Researcher: The binder covers a surface of helix, strands and loops on an Sce7726 family protein from Enterobacterales.

The target sequence is: MLNDSLIRKNLIDFLSKKKPSPTSIVEELHVHNGNAIADVVAIYSHLHCFEIKGETDSVSRVLVQSNFYNTSFDKITLVTTANHMPWALKNTPSFWGIIVAEEISDVVKLRYKRGARSNPFFCKEKALMMLWKDELKNIAYTSKLKIKSSDTRNDLANKIGDILRKDDALNAIQSAIMNRESSRKTSYDISNM

The starting design, a 94-residue minibinder, is: MEKYLKKFKKAFLNQKDKSEEEILKYLDKFIEENGLNEFVDTIIEDQGEFFEHLLDELKEEIKKELPKISDKKIDEFLETLRKYREELKRRRRQ

Predicted starting complex, target first:
């Protein structure tokens, strides 16, 4: 049975072990101000979201979830199973990638069925809304923006988006997210001592 | 994906004894004749994560069809494909 947990473990291995590998892999990233949770995000020079739908999942639910993803990530790939592949190829946007997981002789193998293209609906302001308020304040300060104590996260994201080019905004988002993961890994390492 | 692998395997079989320069020239015609422009867009926008997995699968498919062929000959073709991709990226930037 190819469930989400098994596919996720194999996906992370698939992404990590082959060059070029992502700078970081983040699981369960909150997007769209907390309205959705991205299963796996690989950080390259771009943000690539991988959404997982296992063998017994309702794969069509990915289209509802996509309303939240399609503005926050440069690339989106559906990772699913052979029984869902015909639906995925027919019904997902053509710029989405598709990976299919198959179990062969007790080994899970992942294969691309379609490569992701750049997301034409990417919005840097929506991507910035993945960040905590403190992270947005730090980016604004580093960018020499005047901010008010009354500014919301949305206000900060819009102000930052007005002055940072896409690549600079993505670099700032990536750095902030990677700093979270570095702190989390350090906590785990300490607990194992 | 399988149809791309089949087409590139056929390209290998036709070009395996050609020079790198001959293969690079052939690939422009090959892309046009097989209607692969959207695939090209995909691999140009790719950081290499999809493209390198495609190359691995291509090598496996070639070895299945030609089990006695040397890894060196396959790897030379794959490296020519990498160079071709870099050339396509360079052309897109101009």
């Amino acid at each position: 049975m190819l469930n989400d947990s098994l596919i996720r473990k194999n996906l992370i291995d698939f992404l990590s072990k082959k060059k070029p590998s992502p700078t970081s892999i983040v699981e369960e990233l909150h997007v769209h101000n907390g309205n959705a949770i991205a299963d796996v995000v690989a950080i390259y020079s771009h943000l690539h979201c991988f959404e997982i739908k296992g063998e017994t999942d309702s794969v069509s639910r990915v289209l509802v979830q996509s309303n939240f993803y399609n503005t926050s990530f440069d690339k989106i790939t559906l990772v699913t199973t052979a029984n869902h592949m015909p639906w995925a190829l027919k019904n997902t946007p053509s710029f989405w990638g598709i990976i299919v997981a198959e179990e062969i002789s007790d080994v899970v193998k992942l294969r691309y069925k379609r490569g992701a293209r750049s997301n034409p609906f990417f919005c840097k302001e929506k991507a910035l809304m993945m960040l905590w308020k403190d992270e947005l304040k730090n980016i604004a300060y580093t960018s020499k923006l005047k901010i008010k104590s009354s500014d919301t996260r949305n206000d900060l994201a819009n102000k930052i988006g007005d002055i940072l080019r896409k690549d600079d905004a993505l670099n700032a988002i990536q750095s902030a997210i990677m700093n979270r993961e570095s702190s989390r890994k350090t906590s785990y390492d300490i607990s194992n001592m | 994906m399988e149809k791309y692998l089949k087409k590139f395997k056929k390209a290998f079989l036709n070009q395996k004894d050609k020079s790198e320069e001959e293969i690079l020239k052939y690939l422009d015609k090959f892309i046009e004749e097989n209607g692969l422009n959207e695939f090209v867009d995909t691999i140009i926008e790719d950081q290499g994560e999809f493209f390198e997995h495609l190359l691995d699968e291509l090598k496996e498919e070639i070895k299945k069809e030609l089990p006695k062929i040397s890894d060196k000959k396959i790897d030379e073709f794959l490296e020519t494909l990498r160079k071709y991709r870099e050339e396509l990226k360079r052309r897109r930037r101009q």

What is that surface like?

Modeller: It mixes lysines and arginines with aromatic rings. No binding was measured: every structure and effect here comes from prediction. Mutations are always in the binder, and the partners they touch are the target's. Each trial is compared with the reference, the best design so far.

Researcher: Glu52, in the binder's fourth helix, rests against Lys18. Categorise aspartate in place of Glu52: affinity-enhancing, reducing or neutral.

Modeller: Predicted to be affinity-reducing, with no reliable placement of the binder. The charge is unchanged, so the shorter reach may matter in this setting.

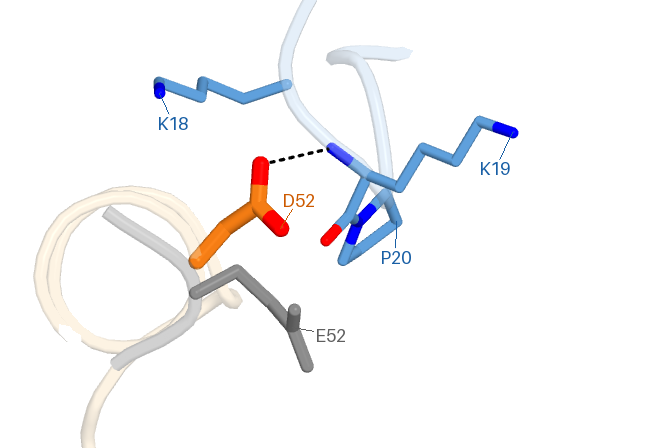
Aspartate in place of Glu52 near Lys18, Lys19 and Pro20, with the old side chain gray, the new one orange and the target's residues blue. Dashes in these pictures mark polar contacts in a single prediction; the description keeps to bonds found in a majority of the models.

Researcher: In that helix, Glu49 lies against Tyr44 and Asp56 forms a salt bridge with Lys18. Is isoleucine in place of Glu49, with glutamine in place of Asp56, expected to enhance or reduce affinity?

Modeller: Expected to reduce it greatly. The binding position becomes uncertain. Losing two acids beside a basic surface could explain it, though neither is isolated.

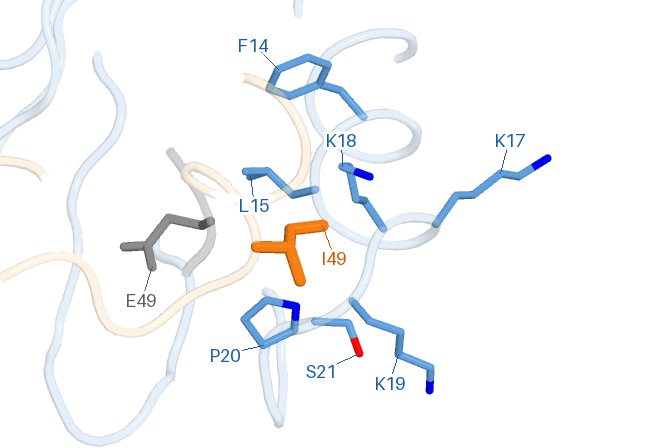
Isoleucine in place of Glu49, overlaid on the earlier pose, near the target's Phe14, Leu15 and Lys17 through Ser21.

Researcher: Is aspartate in place of Glu49, the Tyr44 contact, likely to make the binder stickier?

Modeller: No, likely far less sticky, and no dependable arrangement emerges. Charge alone seems insufficient; glutamate's length probably counts.

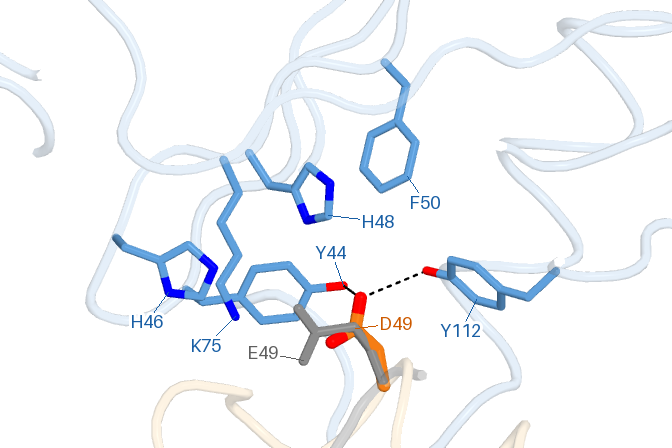
Aspartate in place of Glu49, with the target's Tyr44, His46, His48 and Tyr112.

Researcher: Gly48, in the loop before that helix, grazes Pro20. Tell me what alanine in place of Gly48 does to affinity.

Modeller: It lowers predicted affinity sharply and leaves the complex unsettled. So faint a contact explains little; the turn may need glycine's backbone freedom.

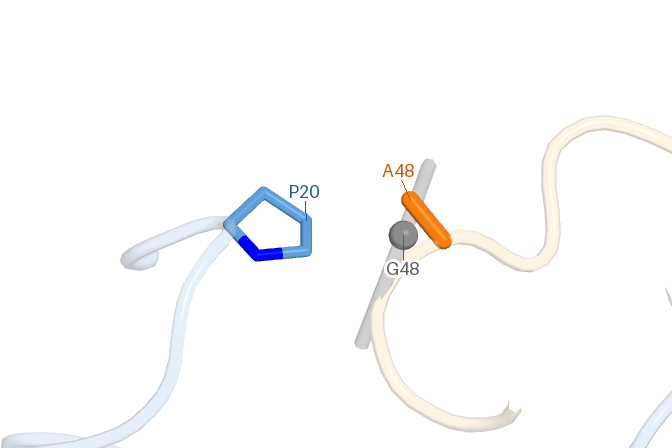
Alanine in place of Gly48, beside the target's Pro20.

Researcher: Met1, at the binder's tip, leans on Tyr112 and Lys113. How would you categorise arginine in place of Met1?

Modeller: Affinity-reducing in the prediction, without a trustworthy docking. A positive charge beside Lys113 is plausibly unwelcome.

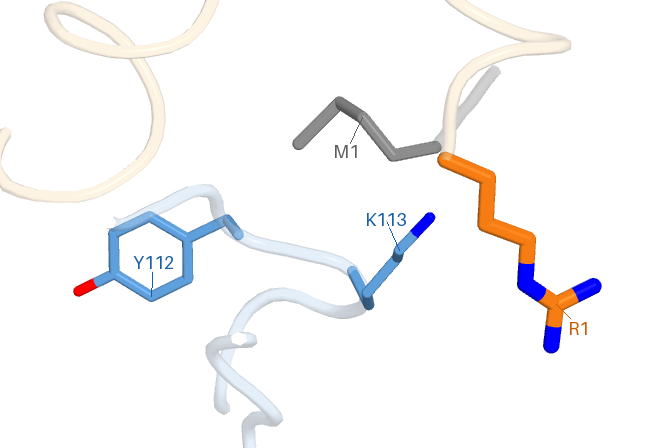
Arginine in place of Met1, with the target's Tyr112 and Lys113.

Researcher: Loop residue Gln47 touches Tyr44 and His46 and hydrogen-bonds to Ser45. Glu57, in the fourth helix, salt-bridges Arg111. Is serine in place of Gln47, with arginine in place of Glu57, enhancing or reducing?

Modeller: Expected to be strongly reducing, with no clear binding mode. Arginine facing Arg111 should repel, but the serine may contribute too.

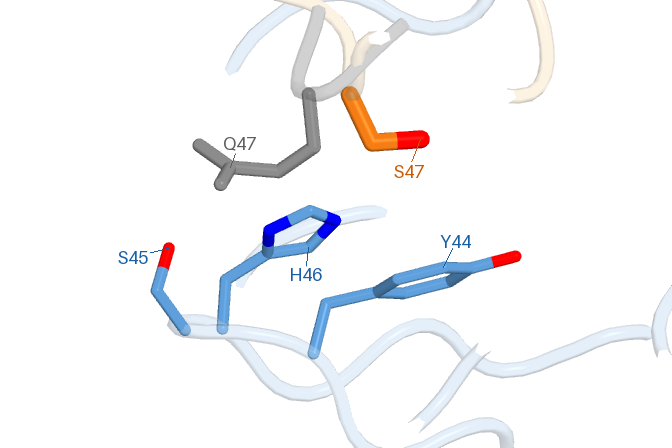
Serine in place of Gln47, overlaid on the earlier pose, with the target's Tyr44, Ser45 and His46.

Researcher: Is asparagine in place of Gln47, at that same contact with Tyr44, Ser45 and His46, likely to be stickier?

Modeller: Yes, likely stickier, and it becomes the reference. Asn47 only brushes Pro20, Tyr44 and Lys75. However, Glu49 gains a hydrogen bond to Tyr44, His53 gains one to the backbone of Tyr112, and the binder's Phe50 reaches Arg114. The shorter amide may let the neighbouring helix settle better.

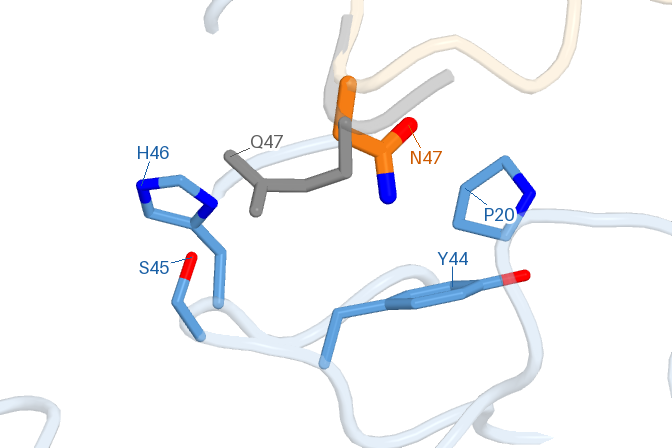
Asparagine in place of Gln47, with the target's Pro20, Tyr44, Ser45 and His46.

Researcher: Glu52 now just skims Lys19, while His53 lies against Phe14, Arg111 and Tyr112 and bonds to the Tyr112 backbone. What does aspartate in place of Glu52, with serine in place of His53, do to affinity?

Modeller: It raises predicted affinity greatly, and both mutations enter the reference. Asp52 contacts Lys18 and Lys19, hydrogen-bonding to the latter's backbone. Ser53 hydrogen-bonds to Lys18 and touches Tyr112. Asn47 settles on Tyr44, and Glu49 gains Lys18 and His48, though its bond to Tyr44 and Phe50's contact with Arg114 disappear. Smaller side chains may allow a closer fit around Lys18. Aspartate alone hurt the starting design, so its effect probably depends on its neighbours.

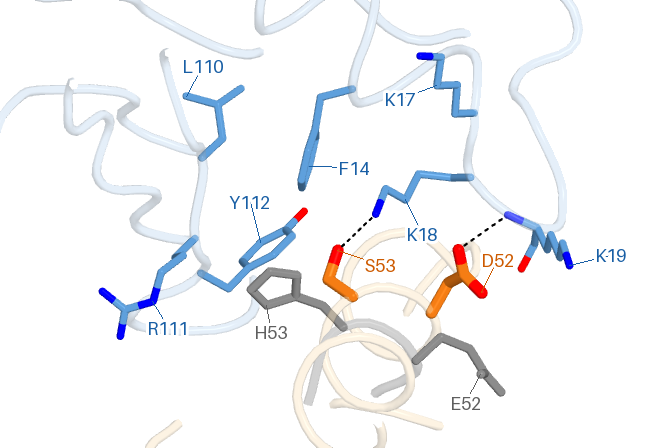
Serine in place of His53 and aspartate in place of Glu52, with the target's Phe14, Lys18, Lys19, Arg111 and Tyr112.

Researcher: The binder's Phe50 sits on Tyr112 and Gly115, and Glu57 pairs with Arg111. Categorise leucine in place of Phe50 with glutamine in place of Glu57.

Modeller: Predicted to be strongly affinity-reducing. Leu50 keeps the same partners. Gln57 touches Arg111 and bonds to the Tyr112 backbone, but loses the salt bridge. Asp46 gains a bridge to Lys75, while Asp41 and Glu45 lose theirs to Arg117. Weaker charge pairing overall may be responsible, and either mutation could cause it.

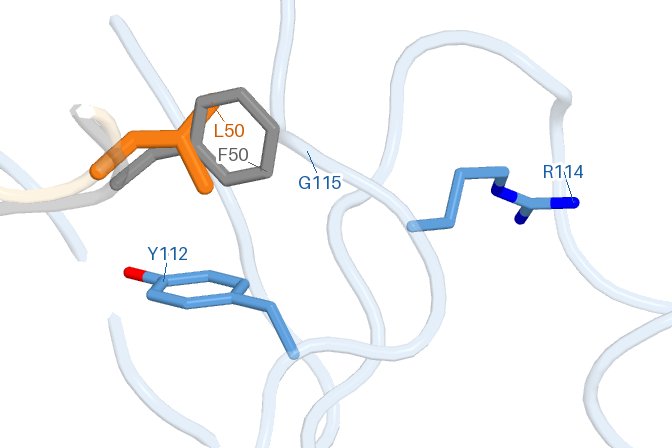
Leucine in place of the binder's Phe50, with the target's Tyr112, Arg114 and Gly115.

Researcher: Asn47 rests on Tyr44. Is methionine in place of Asn47 expected to enhance or reduce affinity?

Modeller: Expected to reduce it greatly. Met47 touches His46 as well as Tyr44, but Asp41 loses its bridge to Arg117, Glu45 its packing there, and Glu49 its packing against His48. A longer side chain may shift the binder, consistent with asparagine outdoing glutamine.

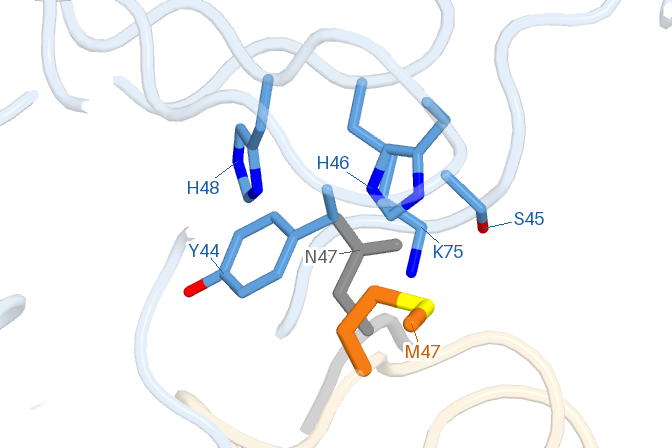
Methionine in place of Asn47, with the target's Tyr44, Ser45, His46, His48 and Lys75.

Researcher: In the third helix, Asp41 and Glu45 salt-bridge Arg117, and Glu45 also hydrogen-bonds with Lys75 and Ser118. Would glutamine in place of both Asp41 and Glu45 be stickier?

Modeller: No, likely less sticky. Gln45 keeps those hydrogen bonds, but Gln41 hardly reaches Arg117 and the bridges vanish. That suggests Arg117 prefers a negative partner.

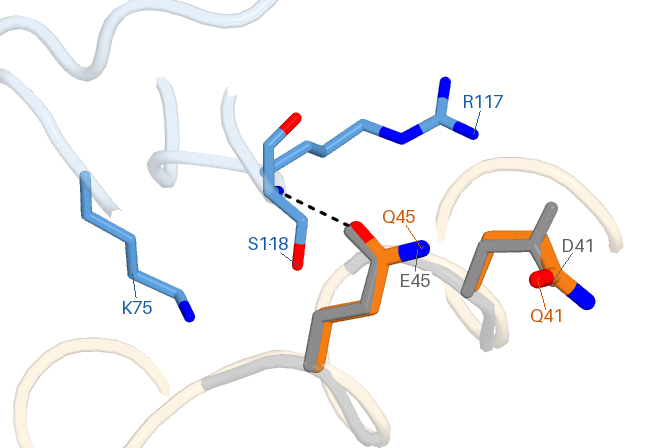
Glutamine in place of Asp41 and Glu45, with the target's Lys75, Arg117 and Ser118.

Researcher: Glu38, also in the third helix, grazes Arg117, and Asp52 holds Lys18 and Lys19. Tell me what aspartate in place of Glu38, with glutamate in place of Asp52, does to affinity.

Modeller: It lowers modelled affinity sharply. Asp38 makes no lasting contact, and Glu52 only skims Lys19. Ser53 loses its bond to Lys18, and Glu49 its packing against Lys18 and His48. I suspect the longer acid disturbs this cluster, although position 38 changes too.

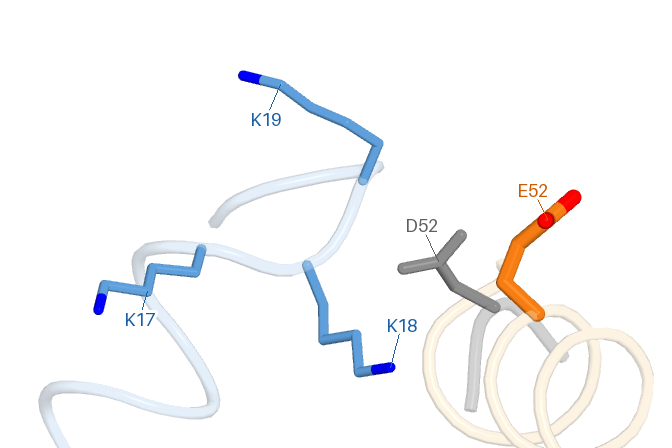
Glutamate in place of Asp52, with the target's Lys17, Lys18 and Lys19.

Researcher: Glu49 touches Lys18 and Tyr44 and hydrogen-bonds to His48; Phe50 covers Tyr112 and Gly115. Categorise valine in place of Glu49 with tryptophan in place of Phe50.

Modeller: Strongly affinity-reducing, as predicted, with no settled position. Valine cannot make that hydrogen bond and tryptophan may crowd the site; their effects are inseparable here.

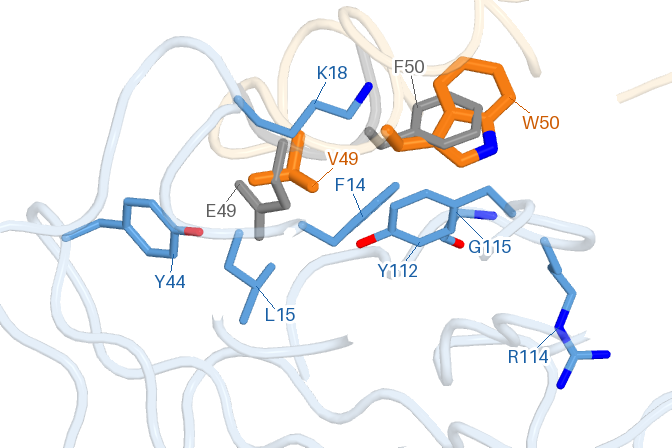
Valine in place of Glu49 and tryptophan in place of Phe50, with the target's Lys18, Tyr44, Tyr112 and Gly115.

Researcher: Asp41 pairs with Arg117, and Phe50 meets Tyr112 and Gly115. Is glutamine in place of Asp41, with leucine in place of Phe50, enhancing or reducing?

Modeller: Expected to be strongly reducing, and the docking is unreliable. Losing a charge and an aromatic ring together may loosen neighbouring contacts.

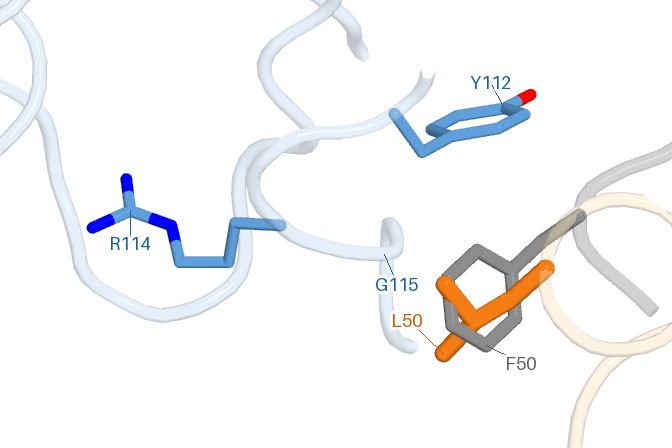
Leucine in place of the binder's Phe50, beside the target's Tyr112, Arg114 and Gly115.

Researcher: Take Phe50, on Tyr112 and Gly115, and Glu57, on Arg111. Is methionine in place of Phe50, with lysine in place of Glu57, likely to be stickier?

Modeller: No, likely far less sticky, with no convincing placement. Lysine probably repels Arg111, which obscures methionine's own effect.

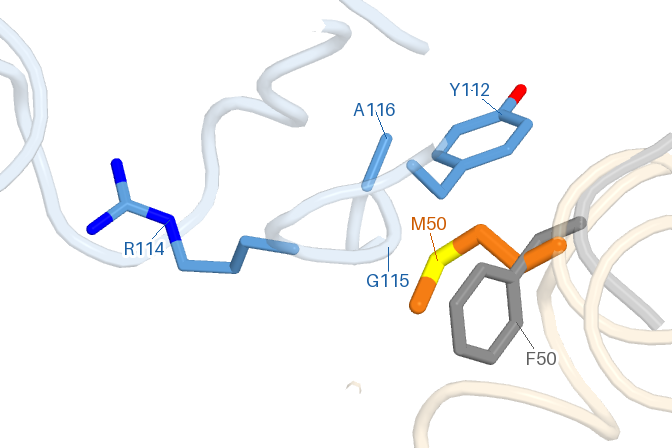
Methionine in place of Phe50, overlaid on the earlier pose, with the target's Tyr112, Arg114, Gly115 and Ala116.

Researcher: What does serine in place of Glu49, which spans Lys18, Tyr44 and His48, do to affinity?

Modeller: It lowers predicted affinity. Ser49 touches Lys18 and hydrogen-bonds to Tyr112, but misses Tyr44 and His48, while Ser53 loses its hold on Lys18 and Tyr112. As with aspartate, the side chain seems too short.

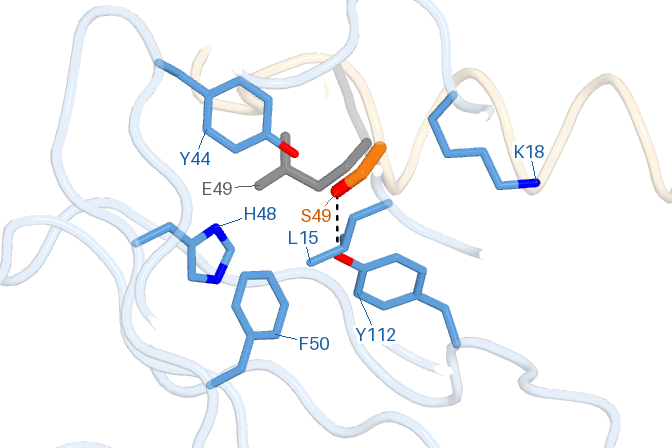
Serine in place of Glu49, with the target's Lys18, Tyr44, His48 and Tyr112.

Researcher: Categorise tyrosine in place of Glu57, the partner of Arg111.

Modeller: Predicted to be strongly affinity-reducing, leaving the binding mode unresolved. This lone mutation supports a need for the salt bridge, although bulk may also matter.

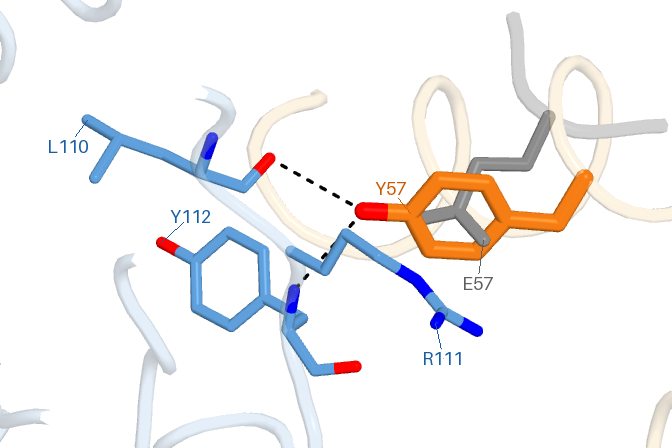
Tyrosine in place of Glu57, with the target's Leu110, Arg111 and Tyr112.

Researcher: Met1 touches Tyr112 and shares a backbone hydrogen bond with Lys113; Phe50 also meets Tyr112, plus Gly115. Is phenylalanine in place of Met1, with tryptophan in place of Phe50, enhancing or reducing?

Modeller: Expected to be strongly reducing, with no credible arrangement. Two larger side chains may overcrowd Tyr112.

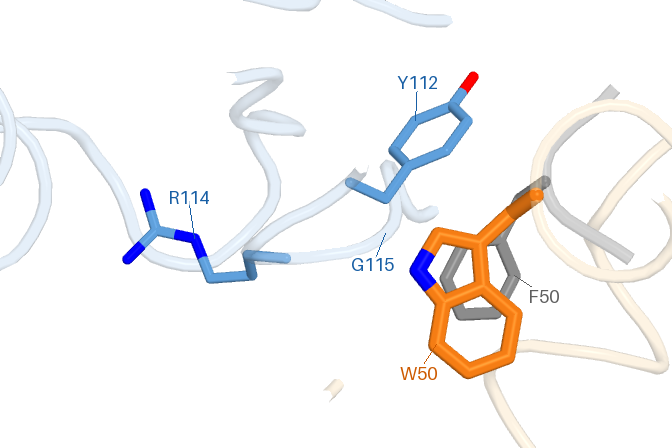
Tryptophan in place of the binder's Phe50, with the target's Tyr112, Arg114 and Gly115.

Researcher: Which design comes out best overall?

Modeller: The one carrying Asn47, Asp52 and Ser53. It is predicted to bind far better than the start, with a confidently modelled interface.

Its sequence is: MEKYLKKFKKAFLNQKDKSEEEILKYLDKFIEENGLNEFVDTIIEDNGEFFDSLLDELKEEIKKELPKISDKKIDEFLETLRKYREELKRRRRQ

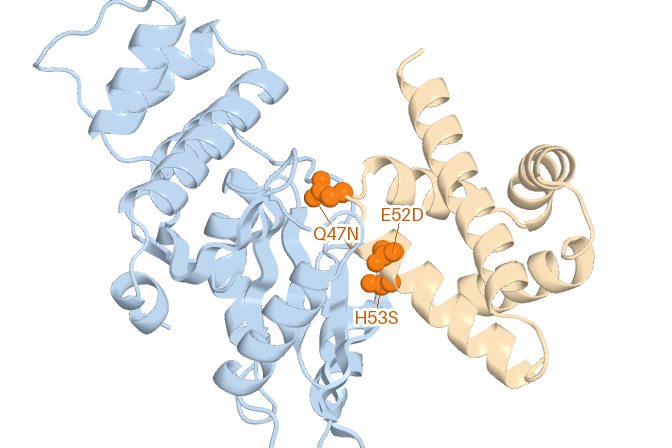
The whole final complex, with the target pale blue, the binder pale orange and side chains that differ from the start as orange spheres.

Researcher: So what does this target want from a binder?

Modeller: The predictions favor acids facing its basic residues: Asp41 and Glu45 at Arg117, Asp56 at Lys18, and Glu57 at Arg111. Position 49 favors glutamate, long enough to span Lys18, Tyr44 and His48. Compact polar residues suit the rest of that region: Asn47 at Tyr44, followed by Gly48, and Asp52 together with Ser53 at Lys18 and Lys19. Met1 and the binder's Phe50 provide nonpolar cover for Tyr112, though Phe50 is never changed alone.

The predictions disfavor neutralising or reversing those acids, a positive charge at position 1, shortening position 49, lengthening position 47, replacing Gly48, and probably extra bulk around Tyr112.